# Editing a minibinder against a TPR-like protein

The target is a TPR-like protein from Bacillariaceae.

Target sequence: MVATCYKENWSIVFDSSIQRIEEQFQPSQLDNIILLNQPLIQRDEEEEYNNSVLKKILNDVQDAQTRYGLGHEKVAVSYSALGLIRLHMQRDPEAARRCHEYALTIFREKRLAKQIATTLNDIAFCYERLNLPDVALQHYGHSLRIFESERISEDNPQLISTRRAILRMQRR

Starting binder: MKLKFTKKAKKSLKEALDNGDFSLIFAVLYVVDPELFEKFYSSDDYSAKSIVKALKKALKENEK

Structure prediction before any mutation:
């Protein structure tokens, strides 16, 4: 009974916030969100294609590890590609995040500042897909500070993505 | 590898390009041309406009 009274006002505000979020998006942004959030209704051809892409990137990761060793930046780049494929084609943001965390470890050891900032962006996007916007904002903020410290051009695609993501997270 | 696009996927990719959603853009870039992905992902010497132009060219070459 006490929990019901406590949550009653939040429930009303929460429902209004959901409707307002949808109304704030342009039609093209809503289609993009719907496409990314649609459950993958498996068709044999699409599933086979996605599996073939996954097999290719897994082979590329193994080849990089064999040729360069586990701690090499080319291995980290291949894990970044795997994370992107797991996020966007497998729709598995938790597995994607783990791939990017592995890449981040290598980029930090190599002190590759731009790649650190880029990977923090990728991790932050995974947290958005996991519906953890405060954690996502923390990672975007860290990425932005690195981009600014390195004086990366404002026309850099990852910096543009970071700035837009911060605005998106702050307006929710 | 040839990327098979639905009509809806093409629309979503165009919107991502216009809005600067580079997470999806890099994923598509890897699928279409992994050598180009590595070039842009590893290089500091590129802009958002150059990636968009290169991806649009690669997508046209991927059509039948």
């Amino acid at each position: 009974m006490v929990a019901t009274c406590y949550k009653e006002n939040w429930s009303i505000v929460f429902d209004s916030s959901i409707q307002r979020i949808e109304e704030q998006f342009q039609p093209s942004q809503l289609d993009n969100i719907i496409l990314l959030n649609q459950p993958l209704i498996q068709r044999d051809e699409e599933e086979e294609y996605n599996n073939s892409v996954l097999k290719k990137i897994l082979n590329d990761v193994q080849d990089a590890q064999t040729r360069y060793g586990l701690g090499h930046e080319k291995v980290a780049v291949s894990y970044s590609a795997l994370g992107l494929i797991r996020l966007h084609m497998q729709r598995d943001p938790e597995a994607a995040r783990r791939c990017h965390e592995y890449a981040l470890t290598i980029f930090r050891e190599k002190r590759l500042a731009k790649q650190i900032a880029t990977t923090l962006n990728d991790i932050a996007f995974c947290y958005e897909r996991l519906n953890l916007p405060d954690v996502a904002l923390q990672h975007y903020g860290h990425s932005l500070r690195i981009f600014e410290s390195e004086r990366i051009s404002e026309d850099n695609p990852q910096l543009i993505s970071t700035r837009r993501a911060i605005l998106r997270m702050q307006r929710r | 590898m040839k990327l098979k696009f639905t009509k809806k996927a093409k629309k979503s990719l165009k919107e991502a390009l216009d809005n600067g959603d580079f997470s999806l853009i890099f994923a598509v870039l890897y699928v279409v041309d992994p050598e180009l992905f590595e070039k842009f992902y590893s290089s500091d010497d590129y802009s958002a406009k150059s990636i968009v132009k290169a991806l649009k060219k690669a997508l046209k070459e991927n059509e039948k």

All structures and binding outcomes described here come from computation, and none has been measured.

## The central helices

The first step makes p.Leu24Gln and p.Ala27Gly in the binder's second helix. Leu24 rests against target His88 and forms a backbone hydrogen bond with it, while Ala27 sits against target Leu84 and His88.

The calculation disfavors the pair, so the starting binder remains the working design. Gln24 keeps both interactions, but Gly27 only grazes the target and the binder shifts. Glycine may cost both packing and helix stability, though its effect cannot be separated from glutamine's.

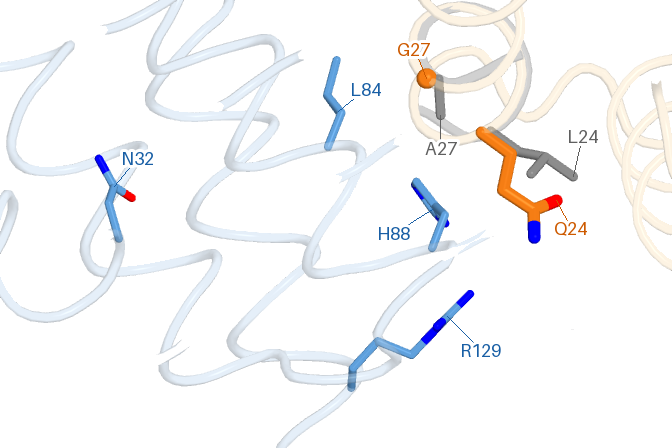
Edits p.Leu24Gln and p.Ala27Gly, with old side chains in gray, new ones in orange and target residues, including Leu84 and His88, in blue. Each close-up shows one of several predicted models, with close polar atoms joined by dashes; the description keeps to bonds found in a majority of the models.

Next come p.Phe26Arg in helix 2 and p.Phe37Tyr in helix 3. Phe26 brushes target Leu84 and Gln158, and Phe37 lies against target Ala81 and Leu84.

Predicted affinity is about the same, and neither edit is kept. Arg26 forms a salt bridge with target Asp122, and Tyr37 hydrogen-bonds to the target backbone at Val77 and Ala81. The new bonds may only repay the cost of taking polar groups out of water.

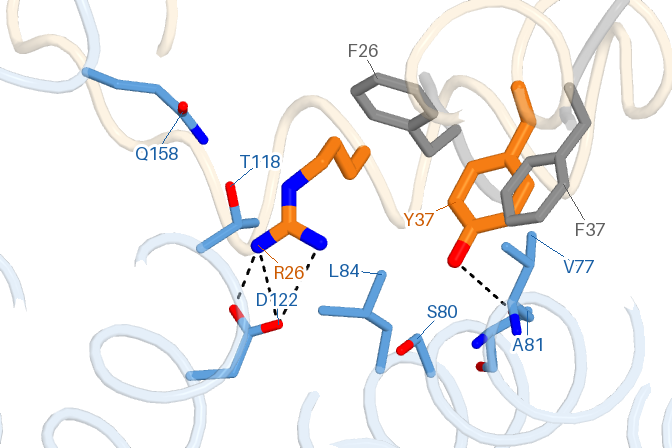
Edits p.Phe37Tyr and p.Phe26Arg with target Val77, Ala81, Leu84 and Asp122.

The third step combines p.Leu24Thr, p.Tyr30Lys and p.Ala48Lys. In helix 2, Leu24 touches target His88, while Tyr30 covers target Ile57, Ala81 and Ile85 and hydrogen-bonds to Asp60. Ala48, in helix 4, meets target Pro157 and bonds backbone to backbone with Asp155.

This set is expected to reduce affinity and is dropped. Lys30 makes a salt bridge with target Asp60 but leaves Ile85, and Thr24 and Lys48 retain only faint contact. One new charge pair probably cannot offset such widespread losses.

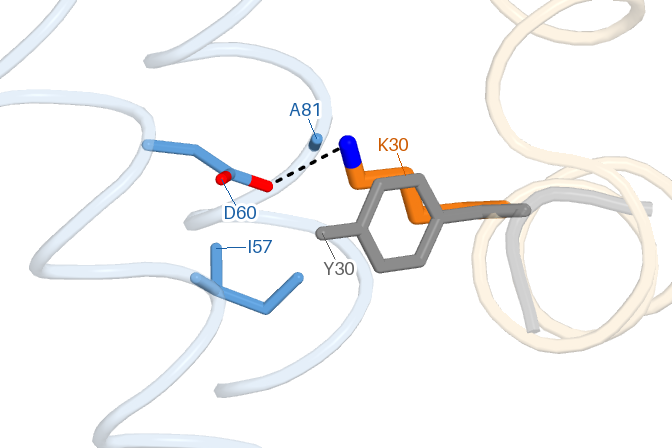
Edit p.Tyr30Lys with target Ile57, Asp60 and Ala81, the old binder overlaid on the new pose.

## The first helix

In the binder's first helix, p.Ser12Thr and p.Glu15Tyr replace residues that have no lasting contact with the target.

The calculation is indifferent, and the working design stays. Neither new side chain engages the target, which plausibly explains the result, although the pose moves and binder Asp44 gains a salt bridge with target Lys114.

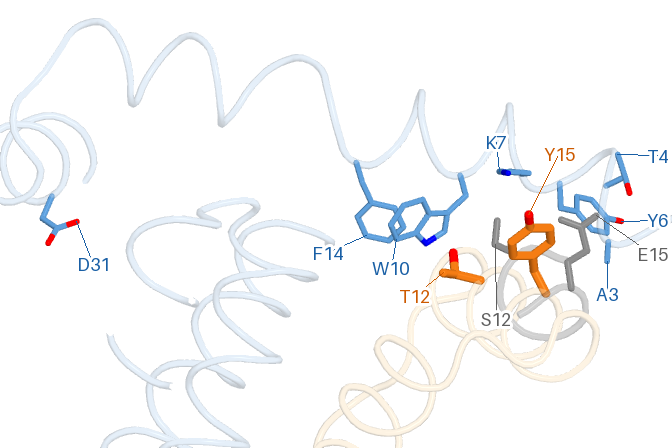
Edits p.Ser12Thr and p.Glu15Tyr with target Tyr6, Lys7, Trp10 and Phe14.

The same helix then receives p.Lys11Arg and p.Glu15Ala. Neither Lys11 nor Glu15 holds on to the target.

Expected affinity hardly moves, so these edits are also left behind. The binder shifts, but Arg11 and Ala15 find no steady partner, suggesting that these positions matter little to the interface.

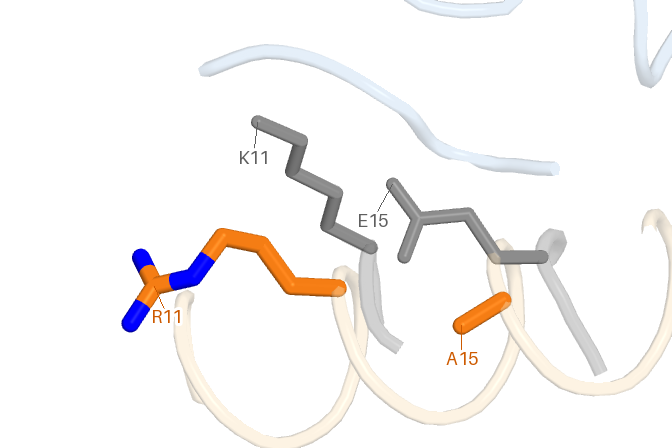
Edits p.Lys11Arg and p.Glu15Ala, with the old binder overlaid on the new pose and no target residue near enough to draw.

## Around the hydrophobic surface

Step six pairs p.Val31Ile in helix 2 with p.Ile51Leu in helix 4. Val31 only just reaches target Tyr49, Val53, Ile85 and Met89, while Ile51 leans on target Pro157.

The pair is favored by the calculation and enters the working design. Ile31 settles against target Ile85 and Met89, and Leu51 keeps the Pro157 contact. In the adjusted pose, binder Phe22 reaches target Ile160 and binder Phe37 reaches target Val77. Isoleucine's extra carbon may fill a hydrophobic gap, but neither edit is tested alone.

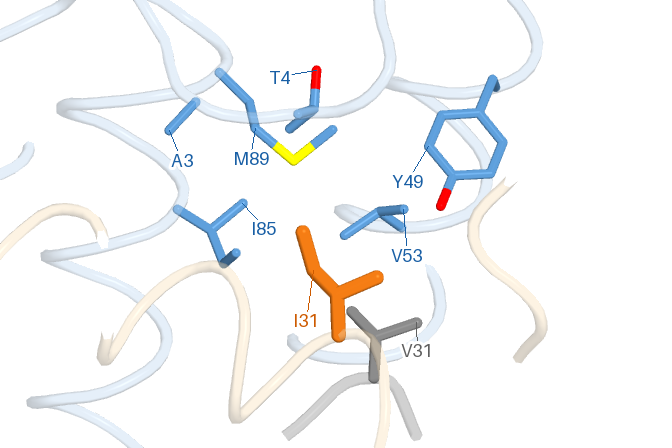
Edit p.Val31Ile with target Tyr49, Val53, Ile85 and Met89.

The following step makes p.Ser12Val in helix 1 and p.Ser42Thr in helix 3. Ser12 has no stable target partner, and Ser42 skims target Val77 and Gln115.

These edits are expected to enhance affinity, and both are carried forward. Their own contacts are unchanged and do not explain the gain. The effect may be indirect: the binder repositions, bringing its Lys4 against target Tyr49 and its Phe5 against target Glu45.

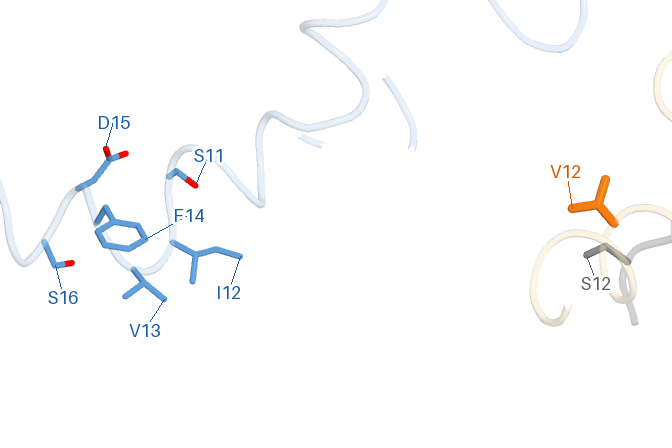
Edit p.Ser12Val with the target stretch from Ser11 to Ser16.

## The N-terminal tail and the middle of the chain

Step eight brings p.Lys4Glu to the binder's tail and p.Tyr46Leu to the loop before helix 4. Lys4 lies on target Tyr49 and makes a backbone hydrogen bond to it. Tyr46 touches target Pro157, with a backbone hydrogen bond to Asn156.

The combination is disfavored by the calculation and discarded. Leu46 preserves the loop's contacts, whereas Glu4 lets go and neighboring Phe5 leaves target Glu45 and Glu46. The tail is the likelier cause, perhaps because those target glutamates repel the new negative charge.

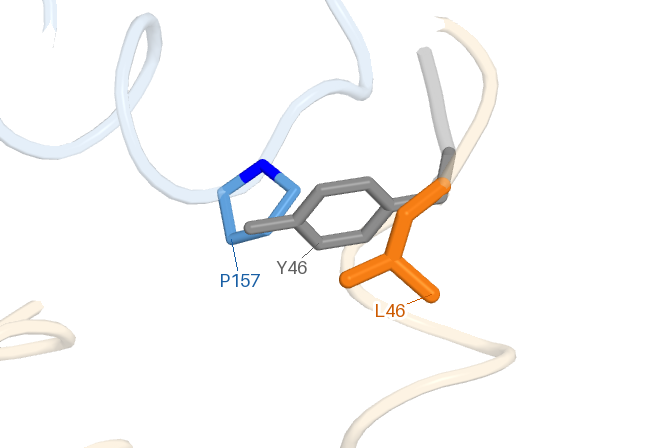
Edit p.Tyr46Leu with target Pro157, the old binder overlaid on the new pose.

Two aromatic residues change in p.Phe5His and p.Tyr41His. In the tail, Phe5 contacts target Glu45, Glu46 and Tyr49. Tyr41, in helix 3, nestles among target Val77, Ser80, Phe107 and Thr118 and hydrogen-bonds to Ser80 and Asp122.

The histidines are expected to reduce affinity and are not kept. His5 touches target Asp15 instead of its former partners. His41 retains much of the packing and has a backbone bond to target Gln115, but loses Thr118 and the bonds to Ser80 and Asp122. Its shorter reach is a plausible contributor, alongside the disturbed tail.

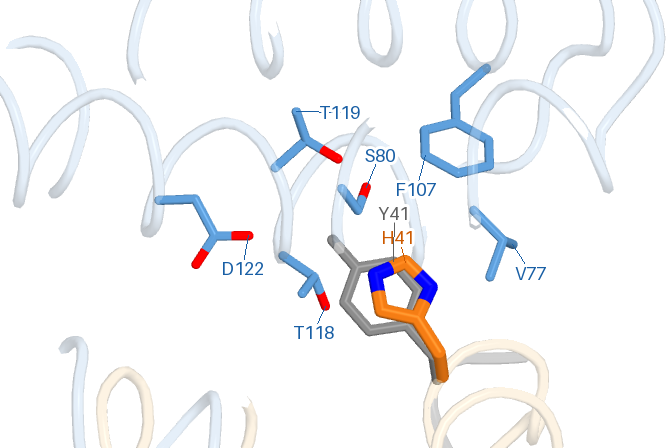
Edit p.Tyr41His with target Val77, Ser80, Phe107, Thr118 and Asp122.

Step ten applies p.Phe5Ser, p.Leu24Phe and p.Asp45Glu. Phe5 rests on target Glu45, Glu46 and Tyr49, and Leu24 on target His88. The binder's loop residue Asp45 touches target Ile152 and hydrogen-bonds to Ser153 and Asn156.

The calculation disfavors this trio, leaving the working design as it is. Phe24 holds on to His88, but Ser5 and the binder's new Glu45 have no steady contacts. Binder Lys8 also loses its salt bridge with target Glu46. A looser tail could be responsible, though the other edits may contribute.

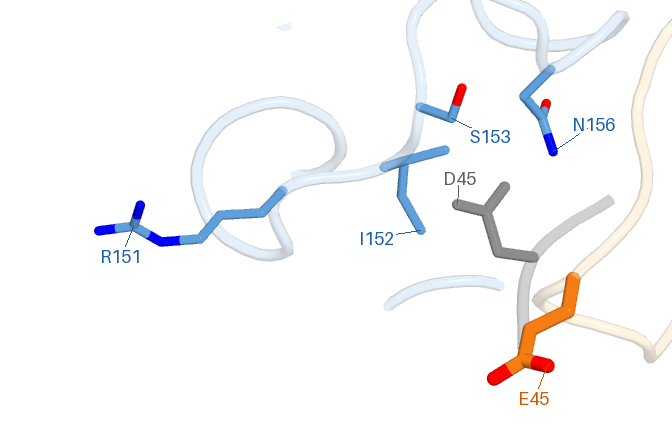
Edit p.Asp45Glu with target Arg151, Ile152, Ser153 and Asn156.

Then come p.Leu24Gly and p.Thr42Asp, in helices 2 and 3. Leu24 has its packing and backbone bond with target His88, while Thr42 lightly touches target Val77 and Gln115.

This pair is strongly disfavored by the calculation and is dropped. Gly24 keeps the backbone bond but has no side chain to pack. Asp42 gains contact with target Lys114 and Gln115, yet the binder shifts and its Met1 leaves target Ser52, Val53 and Lys56. Lost packing may combine with weakened helices, since glycine and aspartate are both poor helix formers.

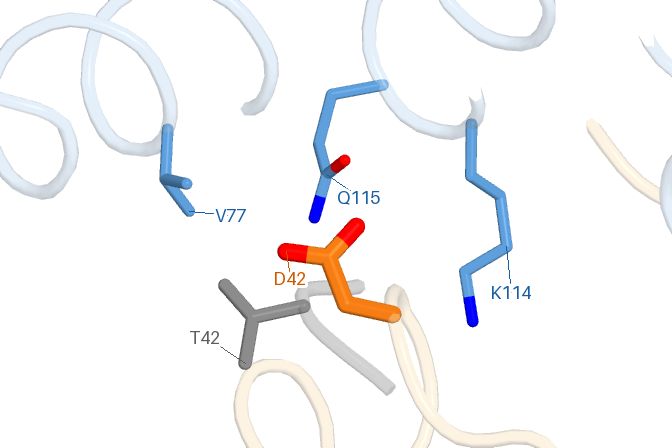
Edit p.Thr42Asp with target Val77, Lys114 and Gln115.

## Along target Tyr49 to Lys56

Step twelve makes p.Leu3Met and p.Phe5Leu in the tail and p.Ala9Leu in helix 1. Leu3 grazes target Tyr49, Phe5 lies on target Glu45, Glu46 and Tyr49, and Ala9 has no regular partner.

Together they are expected to enhance affinity, and all join the working design. Met3 stretches along target Ser52, Val53 and Lys56, taking over some of binder Met1's contacts. Leu5 only brushes target Tyr49, but binder Leu9 and Thr6 now sit against that ring. Packing spread along this target helix seems to more than replace what Phe5 supplied, though no single edit can be credited.

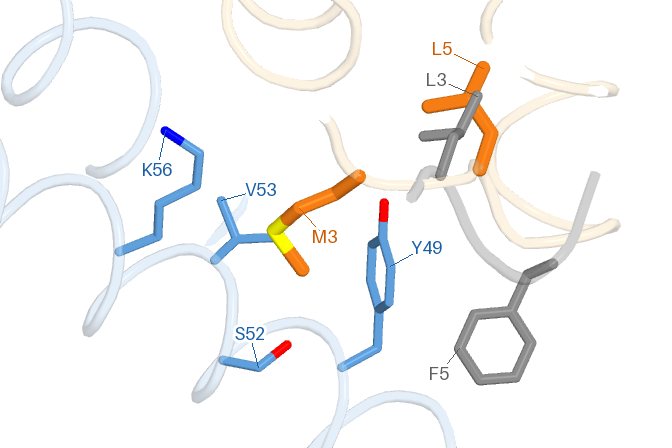
Edits p.Leu3Met and p.Phe5Leu with target Tyr49, Ser52, Val53 and Lys56, the old binder overlaid on the new pose.

The tail changes again with p.Met3Thr and p.Lys4Ser. Met3 covers target Ser52, Val53 and Lys56, and Lys4 has a backbone hydrogen bond to target Tyr49.

The edits are expected to reduce affinity sharply, and neither is retained. Thr3 and Ser4 both disengage, while binder Met1 loses target Lys56 and binder Thr6 loses target Tyr49. These short polar side chains apparently cannot hold the tail in place.

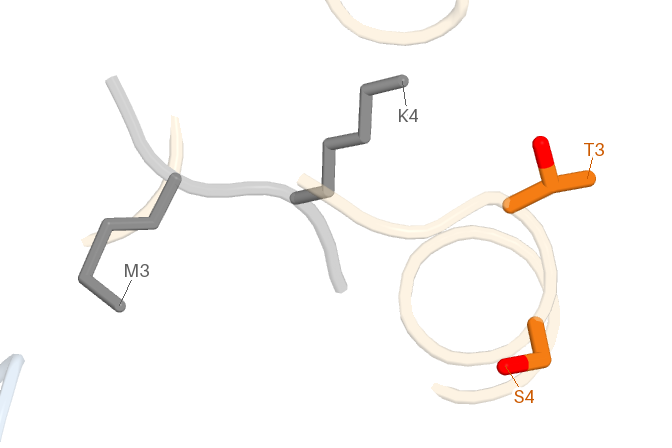
Edits p.Met3Thr and p.Lys4Ser, with the old binder overlaid on the new pose and no target residue within drawing range.

## The loop between helices 3 and 4

Step fourteen tries p.Phe40Leu in helix 3 and p.Asp44Ser in the loop beyond it. Phe40 has no persistent target contact, and Asp44 makes a backbone hydrogen bond to target Lys114.

The calculation shows no real preference, so the working design stands. Leu40 grazes Lys114, Ser44 rests against it, and binder Tyr41 and Ser43 supply backbone bonds to it. Binder Asp45 meanwhile loosens its hold on target Ile152 and Ser153, so gains and losses may cancel.

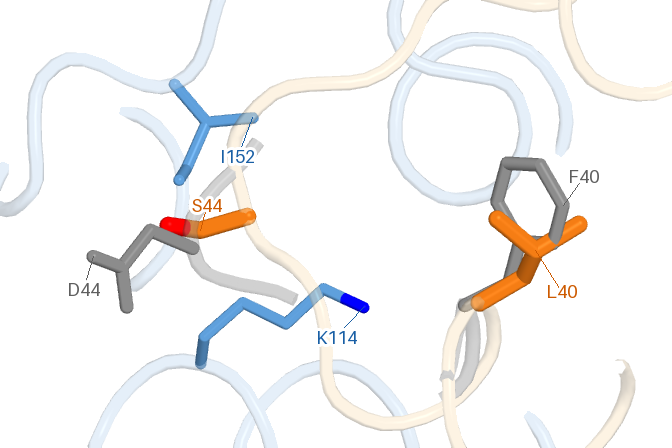
Edits p.Asp44Ser and p.Phe40Leu with target Lys114 and Ile152.

Another step joins p.Lys8Phe and p.Val12Arg in helix 1 to p.Tyr46Val in the loop. Lys8 forms a salt bridge with target Glu46 but sits near the similarly charged Arg91, and Val12 has no steady partner. Binder Tyr46 contacts target Asn156 and Pro157.

Predicted affinity stays roughly level, and the edits are set aside. Phe8 touches target Glu46 without the salt bridge. Arg12 bonds to the backbone of target His88 but again puts positive charge near Arg91, perhaps making an even trade. Val46 preserves the loop contacts, suggesting that they need no aromatic ring.

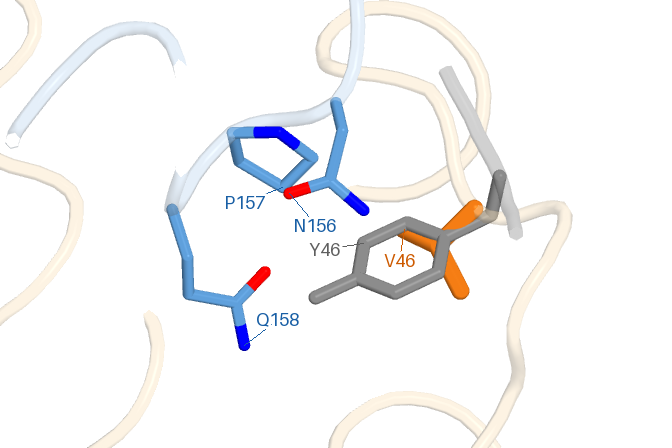
Edit p.Tyr46Val with target Asn156, Pro157 and Gln158.

Step sixteen pairs p.Asp45Lys with p.Tyr46Val. Asp45 lies against target Ile152 and Ser153 and hydrogen-bonds to Ser153 and Asn156. Tyr46 has its backbone bond to target Asn156 and rests on Pro157.

The calculation finds the pair about neutral, and it is not adopted. Val46 keeps its contacts, while Lys45 loses those that aspartate made. Either Asp45's hydrogen bonds add little, or new packing compensates, such as binder Phe26 against target Pro157 and Gln158.

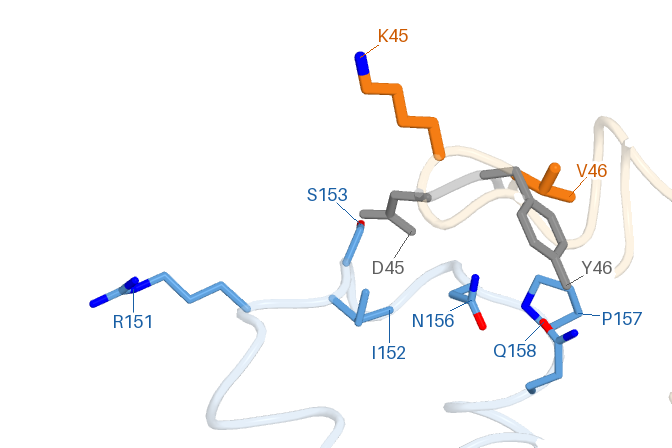
Edits p.Tyr46Val and p.Asp45Lys with target Ile152, Ser153, Asn156 and Pro157.

## The whole interface

The best design is the one from step twelve, carrying p.Leu3Met, p.Phe5Leu, p.Ala9Leu, p.Ser12Val, p.Val31Ile, p.Ser42Thr and p.Ile51Leu. The calculation strongly favors it over the start and predicts its interface with confidence.

Final binder: MKMKLTKKLKKVLKEALDNGDFSLIFAVLYIVDPELFEKFYTSDDYSAKSLVKALKKALKENEK

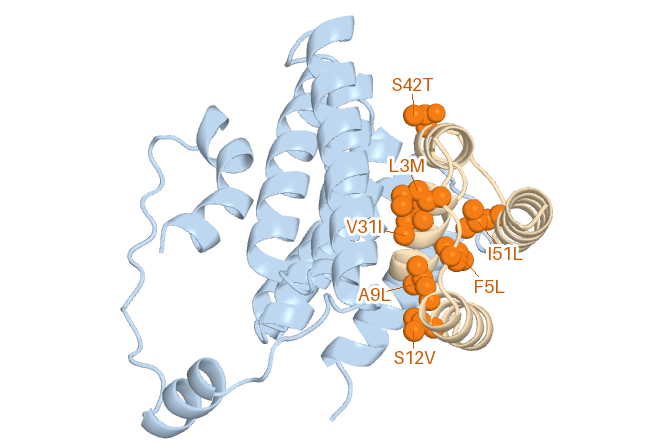
The whole final complex, with the target in pale blue, the binder in pale orange and side chains that differ from the start as orange spheres.

The predictions favor a binder that covers this target's hydrophobic helix faces. Near the N-terminus, that means nonpolar side chains with reach: Met3 against target Val53 and Lys56, and Leu9 against target Tyr49. In the center, binder Leu24, Ala27, Ile31 and Phe37 cover the surface from target Val77 to Met89. Binder Tyr30 and Tyr41 combine ring packing with hydrogen bonds to target Asp60 and Asp122, respectively.

Around target Pro157, the favored design packs Phe22, Tyr46, Ala48 and Leu51, supported by backbone hydrogen bonds. The binder's loop appears tolerant, accepting valine at 46 and lysine at 45. Val12 and Thr42 are favored as a pair, for reasons their contacts do not reveal.

Because the edits always come in groups, lessons about single positions remain inferences. With that caution, the predictions argue against glycine in helix 2, shorter replacements for Tyr30 or Tyr41, and short polar or acidic residues at positions 3 and 4. Added salt bridges do not reliably bring a predicted gain, whereas the favored steps tend to extend packing and keep the tail on the target.